A helical surface that mixes acidic and basic side chains with small nonpolar patches poses a double problem. A binder must fit its contours while paying for the water it strips from charged groups. Here the surface belongs to an ESAT-6-like protein from Nocardioides, and the binder is an antibody Fv.

Target sequence: MTIALDHTAFDTGVSDVRTASLDLDERRRRLDRDVTGLLDGAWTGAAATAFGKAWTEWCEGADEAIAALAGMAELLEAAHDGLVRQDDASVDRTTRLAARLGGLG

Starting Fv: VH: EVQLQQSGPELVKPGASVKISCKTSGYIFISYGLYWVKQSLGKSLEWIGGNYPLSGSTTYKQFFKGKATLTVDKSSSTAYMELRSLTSEDSAVYYCARGRGYYSLYFPFWGQGTSVTVSS VL: DIVMTQSQKFMSTSVGDRVSVTCKSSQNPLYFLAWYQQKPGQSPKALIYSVSKRYSGVPDHFTGSGSGTDFTLTISNVQSADLAEYFCQQGFGETATFGGGTKLEIK

Folding the sequences together gives this model.
Amino acid sequence: MTIALDHTAFDTGVSDVRTASLDLDERRRRLDRDVTGLLDGAWTGAAATAFGKAWTEWCEGADEAIAALAGMAELLEAAHDGLVRQDDASVDRTTRLAARLGGLG
Amino acid sequence: EVQLQQSGPELVKPGASVKISCKTSGYIFISYGLYWVKQSLGKSLEWIGGNYPLSGSTTYKQFFKGKATLTVDKSSSTAYMELRSLTSEDSAVYYCARGRGYYSLYFPFWGQGTSVTVSS
Amino acid sequence: DIVMTQSQKFMSTSVGDRVSVTCKSSQNPLYFLAWYQQKPGQSPKALIYSVSKRYSGVPDHFTGSGSGTDFTLTISNVQSADLAEYFCQQGFGETATFGGGTKLEIK
């Protein structure tokens, strides 16, 4: 019975992580367009260098976070599928045993 | 370890289409952008475009719109590029490459390349 | 699109020398600048990203530098294994562009 209760909560958790990754993906894409639009052209000098370094570091962090959230959702889905297969195998063994012992069906 | 395994060499006639594949392993496929690069003999590298498998979006360099179609199959962790209406100018080695991060246009991982030869 | 120019197509050097491969962009790529090495018959190998950051496993005699629109890959104490073609690449915005390449040869 614990597995049946956990399936709904597990599915919700996987969906929440996947939604977070897609939300961050969209925010990252929107910011990229905004920053690119603001910087239109050949901006140079010390201010451009400082901004470019900070922006690059932020992009690297955001891209790592998107990858991690998407990866987490994939790994959780795979773990859940493994639990479902194990649970189904246990039910099948129990059903066969019951059929052998008394013909319950 | 990250691996990108491309389909084998193609010898094709002008006007035909070709579809080349890039099968990936060693990482979570949807977590990274996957891109294609053309290298003609004796010439530089040309970025074609890529897929962002998490969102399902695709990007192309303008020159390659209408020439290339980029798709992915998440269930097999495989990317595809179809080149249509082939001419001798399409003869090149084509690479797939994985980004450093999801949107990253830095390419730390490359396939072995697929040679496409268009001859009459 | 940002055009990347490597003005020297060929450079000759000797083992032990110091070589600088230059790259100029048509617009500031805001630190989205990378370097690749390609040997004949091989895929490109990534060396440097974000102007000056080396990937794991890349020898420290490869040094990236530059700012604005002018960038340099310096190869100190050149080894025979460093004989290759070198490409700069920008990745600012949604598209990437590569320089024309610089072939490094031994005298």

Structures and outcomes alike are computed, with effects on binding inferred from models of the complex and never measured. Each trial is compared with the parent sequence, the best design up to that point. Antibody residues are marked heavy or light and numbered sequentially along each chain; unmarked residues belong to the target.

## Trial 1: heavy 30 and 54, light 32

Heavy I30Y, heavy L54F and light F32D together score below the starting sequence, which remains the parent. Light F32, in CDR-L1, lies against W55, T56 and C59, a largely nonpolar patch that aspartate fails to engage. Heavy Y30 adds a backbone hydrogen bond to E74, while heavy F54 leaves L22 and reaches V17, R18 and A73. The whole pose shifts, making blame hard to assign.

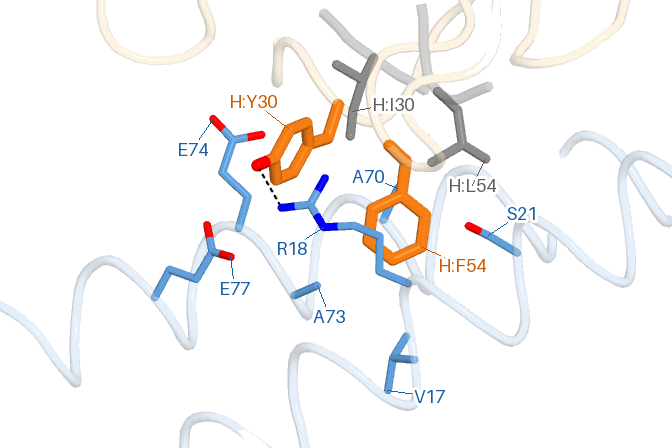
Heavy L54F and I30Y near R18, S21, A70 and E74, with old side chains gray, new ones orange and target residues blue. Dashes in these pictures mark polar contacts in a single prediction; the text goes by what most predictions agree on, which may be fewer bonds.

## Trial 2: heavy 103, light 30

Pairing heavy Y103L with light L30H gives a predicted gain and a new parent sequence. In CDR-H3, leucine keeps tyrosine's packing on R28 and R29 but loses its hydrogen bonds to D25 and R29. Neighboring heavy Y102 takes those over, and heavy S57 also bonds to R29. Light H30 stays against L39 and hydrogen-bonds to its backbone, plausibly offsetting the contacts it gives up with F51, G52 and T56.

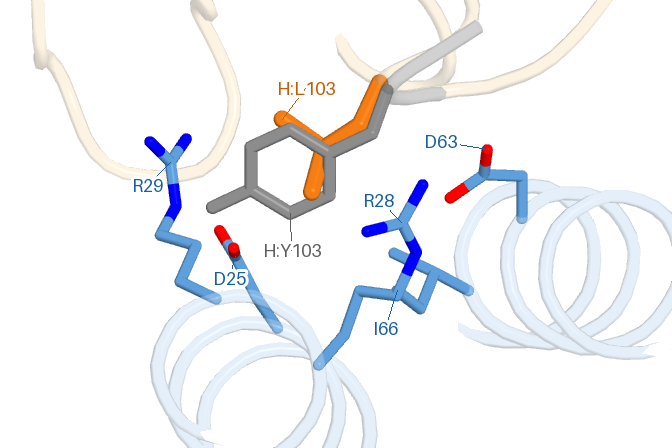
Heavy Y103L beside D25, R28, R29 and I66.

## Trial 3: heavy 103 and 108, light 30

Two reversions, heavy L103Y and light H30L, combined with heavy P108A, are computed to be unfavorable and are dropped. The bond to the L39 backbone disappears, and heavy Y102 loses its bond to R29 without the restored tyrosine replacing it. Heavy 108 has no stable target contact as either residue, though removing proline could loosen the loop.

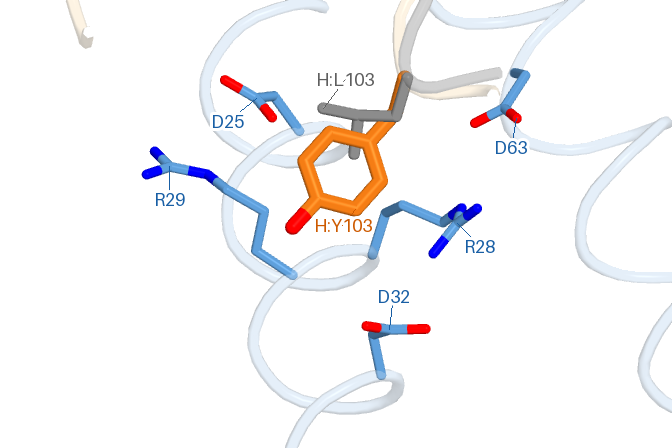
Heavy L103Y with R28, R29 and D32.

## Trial 4: heavy 55, 103 and 106

With heavy S55R, L103R and Y106F, the design scores above the parent sequence and replaces it. Both arginines form salt bridges with D25, as heavy Y102 gives up its hydrogen bond there. Heavy R55, in CDR-H2, also bonds to the L22 backbone. Heavy R103 keeps the packing on R28 and R29 and adds a backbone hydrogen bond to D63. Pairing with the acid apparently outweighs bringing positive charges near R29. Heavy 106 goes from grazing T56 and E60 to no lasting contact.

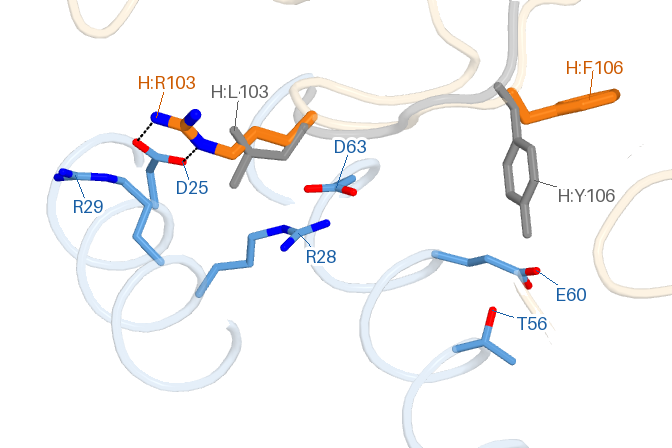
Heavy L103R and Y106F with D25, R28, R29, E60 and D63.

## Trial 5: heavy 54, 100 and 101

Heavy L54Y, R100I and G101T bring a large predicted loss, and the parent sequence stands. In the parent, heavy L54 nestles against S21, L22 and A70, heavy R100 pairs with E64, and heavy G101 skims D63 and E64. The variant cannot be placed reliably on the target, so its contacts offer no explanation.

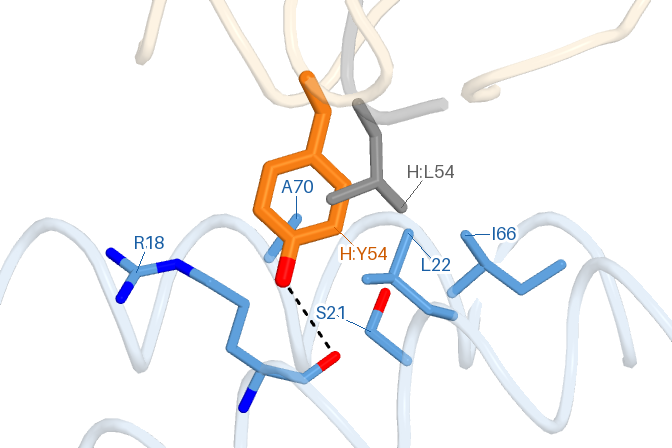
Heavy L54Y with S21, L22 and A70.

## Trial 6: heavy 103 and 104, light 31

A design carrying heavy R103K, heavy S104G and light Y31F is much less likely to bind, by the model, and is set aside. Lysine keeps the charge but pairs with D32, abandoning D25, R28, R29 and D63. This suggests that arginine's reach and broad guanidinium group matter beyond charge. However, glycine at heavy 104 may also loosen the loop, and light F31 trades T49 for G52.

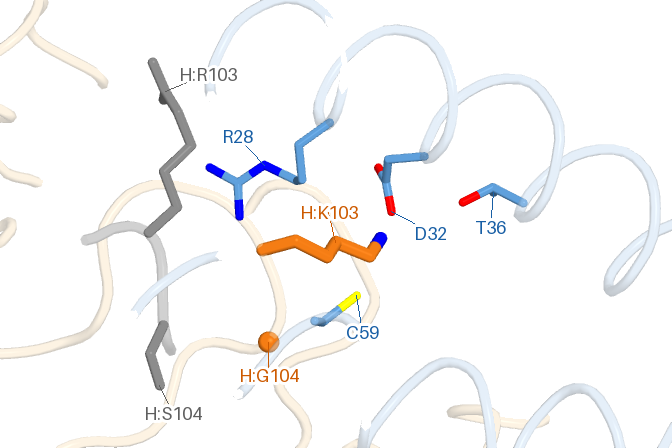
Heavy R103K and S104G near R28 and D32, with the old binder overlaid on the new pose.

## Trial 7: heavy 28 and 101

Heavy I28T with G101N is expected to hurt, so neither is kept. Threonine, in CDR-H1, still touches G71 and E74 but misses the nonpolar L75 that isoleucine covers. Asparagine presses against D63 and E64, while the heavy R100 salt bridge to E64 and the main-chain bond between heavy Y102 and D63 disappear. A side chain here may cost its neighbors their positions.

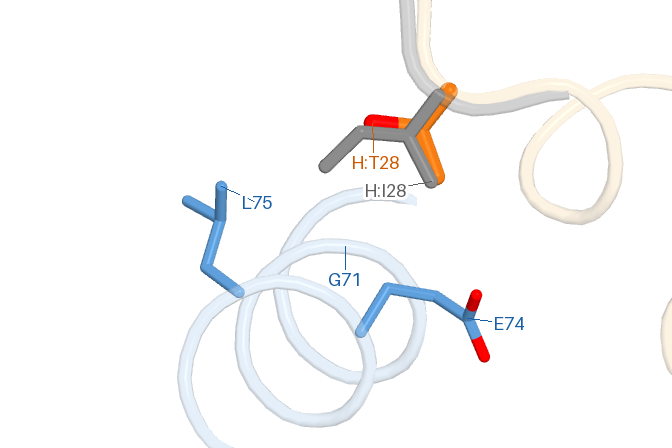
Heavy I28T against G71, E74 and L75.

## Trial 8: heavy 28 and 54

Combining heavy I28M and L54Y scores far below the parent sequence, which is retained. Methionine meets the same residues as isoleucine, and tyrosine keeps leucine's partners while adding a hydrogen bond to S21. These contacts do not account for the drop. An aromatic ring may fit poorly at heavy 54, as trials 1 and 5 also hint, but it is never tested alone.

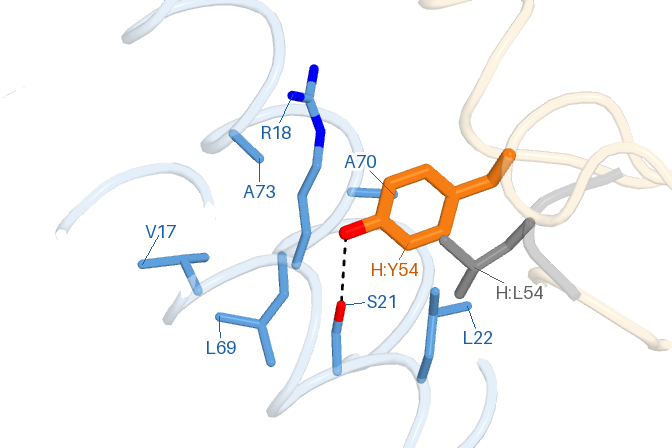
Heavy L54Y among S21, L22, A70 and A73.

## Trial 9: heavy 100, light 27 and 50

Heavy R100N, light Q27R and light S50Y leave predicted binding about level, and the parent sequence stays. The salt bridge to E64 goes, but light R27 makes one with D40. In CDR-L2, light Y50 rests on T56 and E60 and bonds to the T56 backbone, while light Y49 takes over serine's hydrogen bond to E60. Gains and losses may simply cancel.

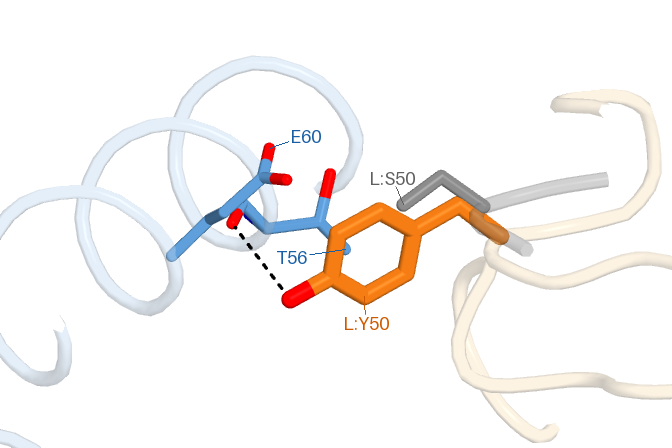
Light S50Y beside T56 and E60.

## Trial 10: heavy 101, light 92

Heavy G101Y plus light F92V is a predicted loss and is not carried forward. Tyrosine spreads over E60, D63 and E64, yet heavy R100 and Y102 lose the same bonds as in trial 7. In CDR-L3, valine only brushes T36, whereas phenylalanine covers T36 and L39. Crowding at one position and lost nonpolar packing at the other could both contribute.

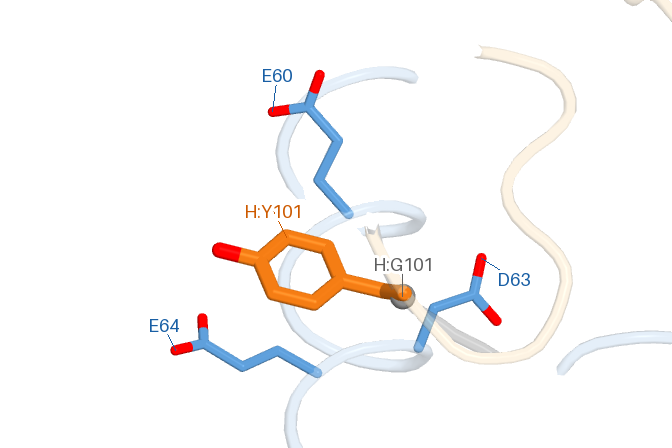
Heavy G101Y over E60, D63 and E64.

## Trial 11: heavy 101, light 32

Introducing heavy G101T and light F32D is computed to be unfavorable, leaving the parent sequence in place. As in trial 1, aspartate gives up W55, T56 and C59, which offer no positive charge to pair with. Threonine touches D63, but heavy Y102 again loses its main-chain bond there. A new salt bridge from light E94 to R29 is evidently not enough to compensate.

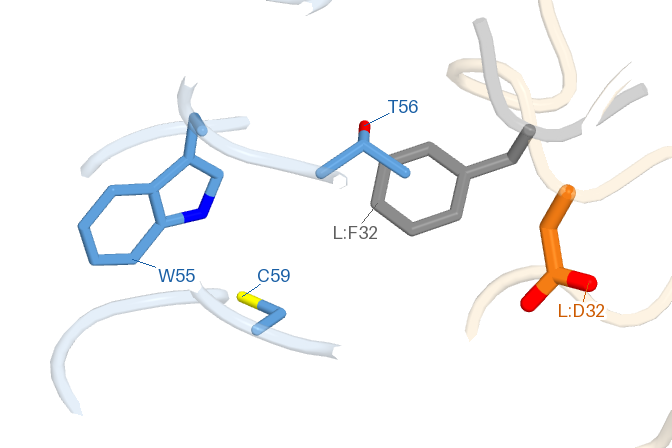
Light F32D facing W55, T56 and C59.

## Trial 12: heavy 55 and 103, light 93

Heavy R55T, heavy R103V and light G93T are expected to hurt badly and are discarded. Neither replacement for arginine can form a salt bridge with D25: threonine only grazes it, and valine sits against R28 and D32. The bridge from heavy R100 to E64 also goes, and light T93 finds no stable partner. Lost charge pairing is the likeliest cause.

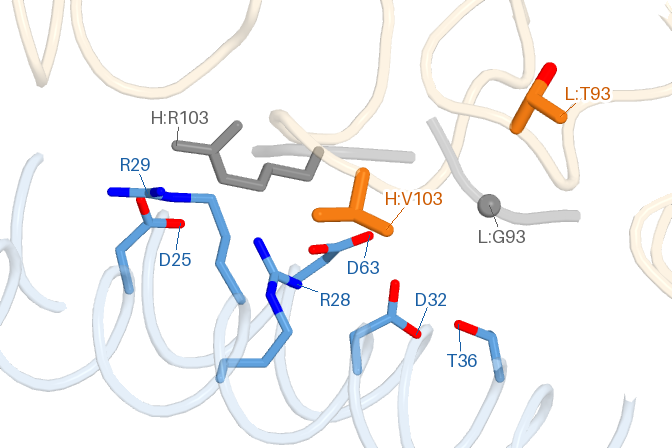
Heavy R103V and light G93T with D25, R28, D32 and T36.

## Trial 13: heavy 101, light 49 and 93

The combination of heavy G101Q, light Y49P and light G93H scores far below the parent sequence and goes no further. Glutamine reaches A67 and makes a backbone bond to D63, and histidine bonds to D40. But proline removes light Y49's contact with E60 and may distort the framework strand. Heavy L54 also slips off S21 and A70, suggesting that the Fv sits differently.

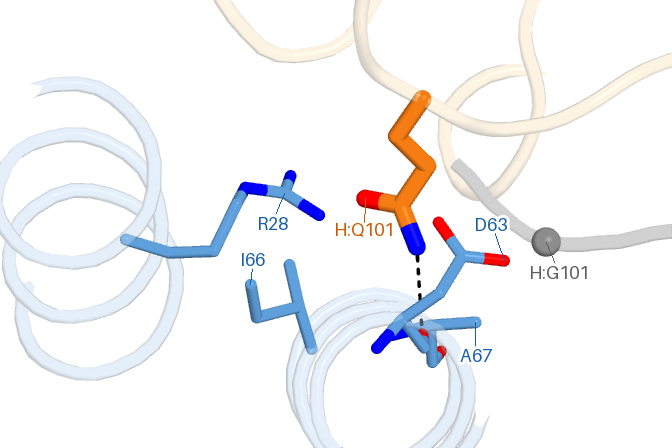
Heavy G101Q near D63, I66 and A67, with the old binder overlaid on the new pose.

## Trial 14: heavy 101, light 92 and 93

Heavy G101P, light F92M and light G93A produce a large predicted loss, so the parent sequence holds. Proline touches D63 but restricts the loop's backbone, and heavy Y102 loses both its bond to D63 and its packing on D25. Methionine, like valine earlier, leaves L39 and scarcely reaches T36. Alanine adds no lasting contact.

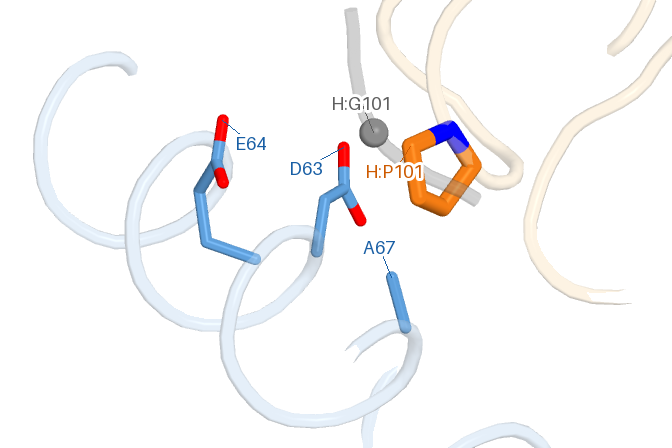
Heavy G101P next to D63, E64 and A67.

## Trial 15: heavy 100 and 103

With heavy R100L and R103F, the Fv is less likely to bind, by the model, and the parent sequence is kept. Leucine loses E64. Phenylalanine packs broadly on D25, R28, R29, D63 and I66 but cannot supply arginine's salt bridge. Although heavy Y102 regains its hydrogen bond to D25, nonpolar packing seems a poor exchange for charge pairing here.

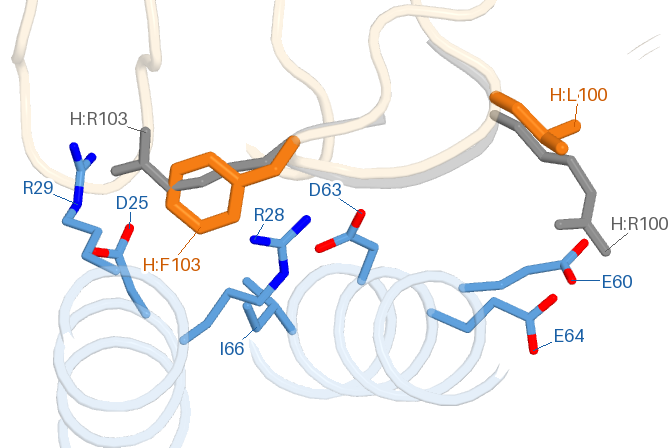
Heavy R103F and R100L with D25, R28, R29, D63 and E64.

## What the target asks of a binder

The best design comes from trial 4. It carries heavy S55R, Y103R and Y106F with light L30H, scores far above the start, and has a confidently predicted interface.

Final Fv: VH: EVQLQQSGPELVKPGASVKISCKTSGYIFISYGLYWVKQSLGKSLEWIGGNYPLRGSTTYKQFFKGKATLTVDKSSSTAYMELRSLTSEDSAVYYCARGRGYRSLFFPFWGQGTSVTVSS VL: DIVMTQSQKFMSTSVGDRVSVTCKSSQNPHYFLAWYQQKPGQSPKALIYSVSKRYSGVPDHFTGSGSGTDFTLTISNVQSADLAEYFCQQGFGETATFGGGTKLEIK

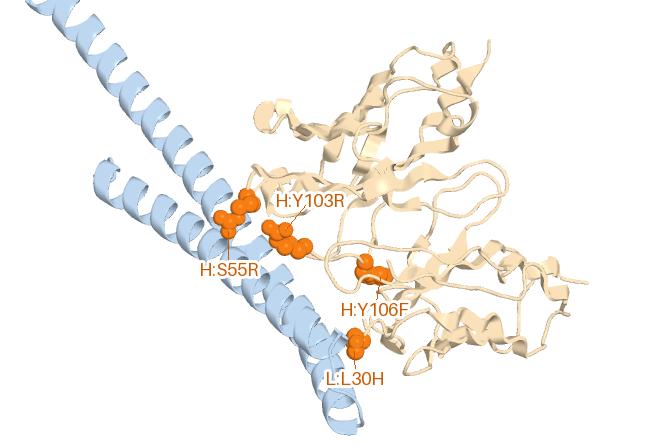
The final complex, with the target pale blue, the binder pale orange and side chains that differ from the start as orange spheres.

The predictions favor arginines at heavy 55 and 103 converging on D25, with heavy Y102 held against the D63 backbone. Heavy R100 pairs with E64, though its loss appears tolerable when contacts are added elsewhere. On the light chain, H30 bonds to the L39 backbone, and Y49, S50 and K53 surround E60.

Around these polar contacts, the models prefer aliphatic side chains at heavy 28, against L75, and heavy 54, against L22 and A70. They favor phenylalanine at light 32, over W55, and light 92, over T36 and L39.

Changes to avoid, by the same predictions, are replacing glycine at heavy 101 or light 93, putting a ring at heavy 54 or an acid at light 32, and assuming that lysine can stand in for heavy R103. Every trial combines changes, so these preferences are inferences, firmest where a pattern recurs.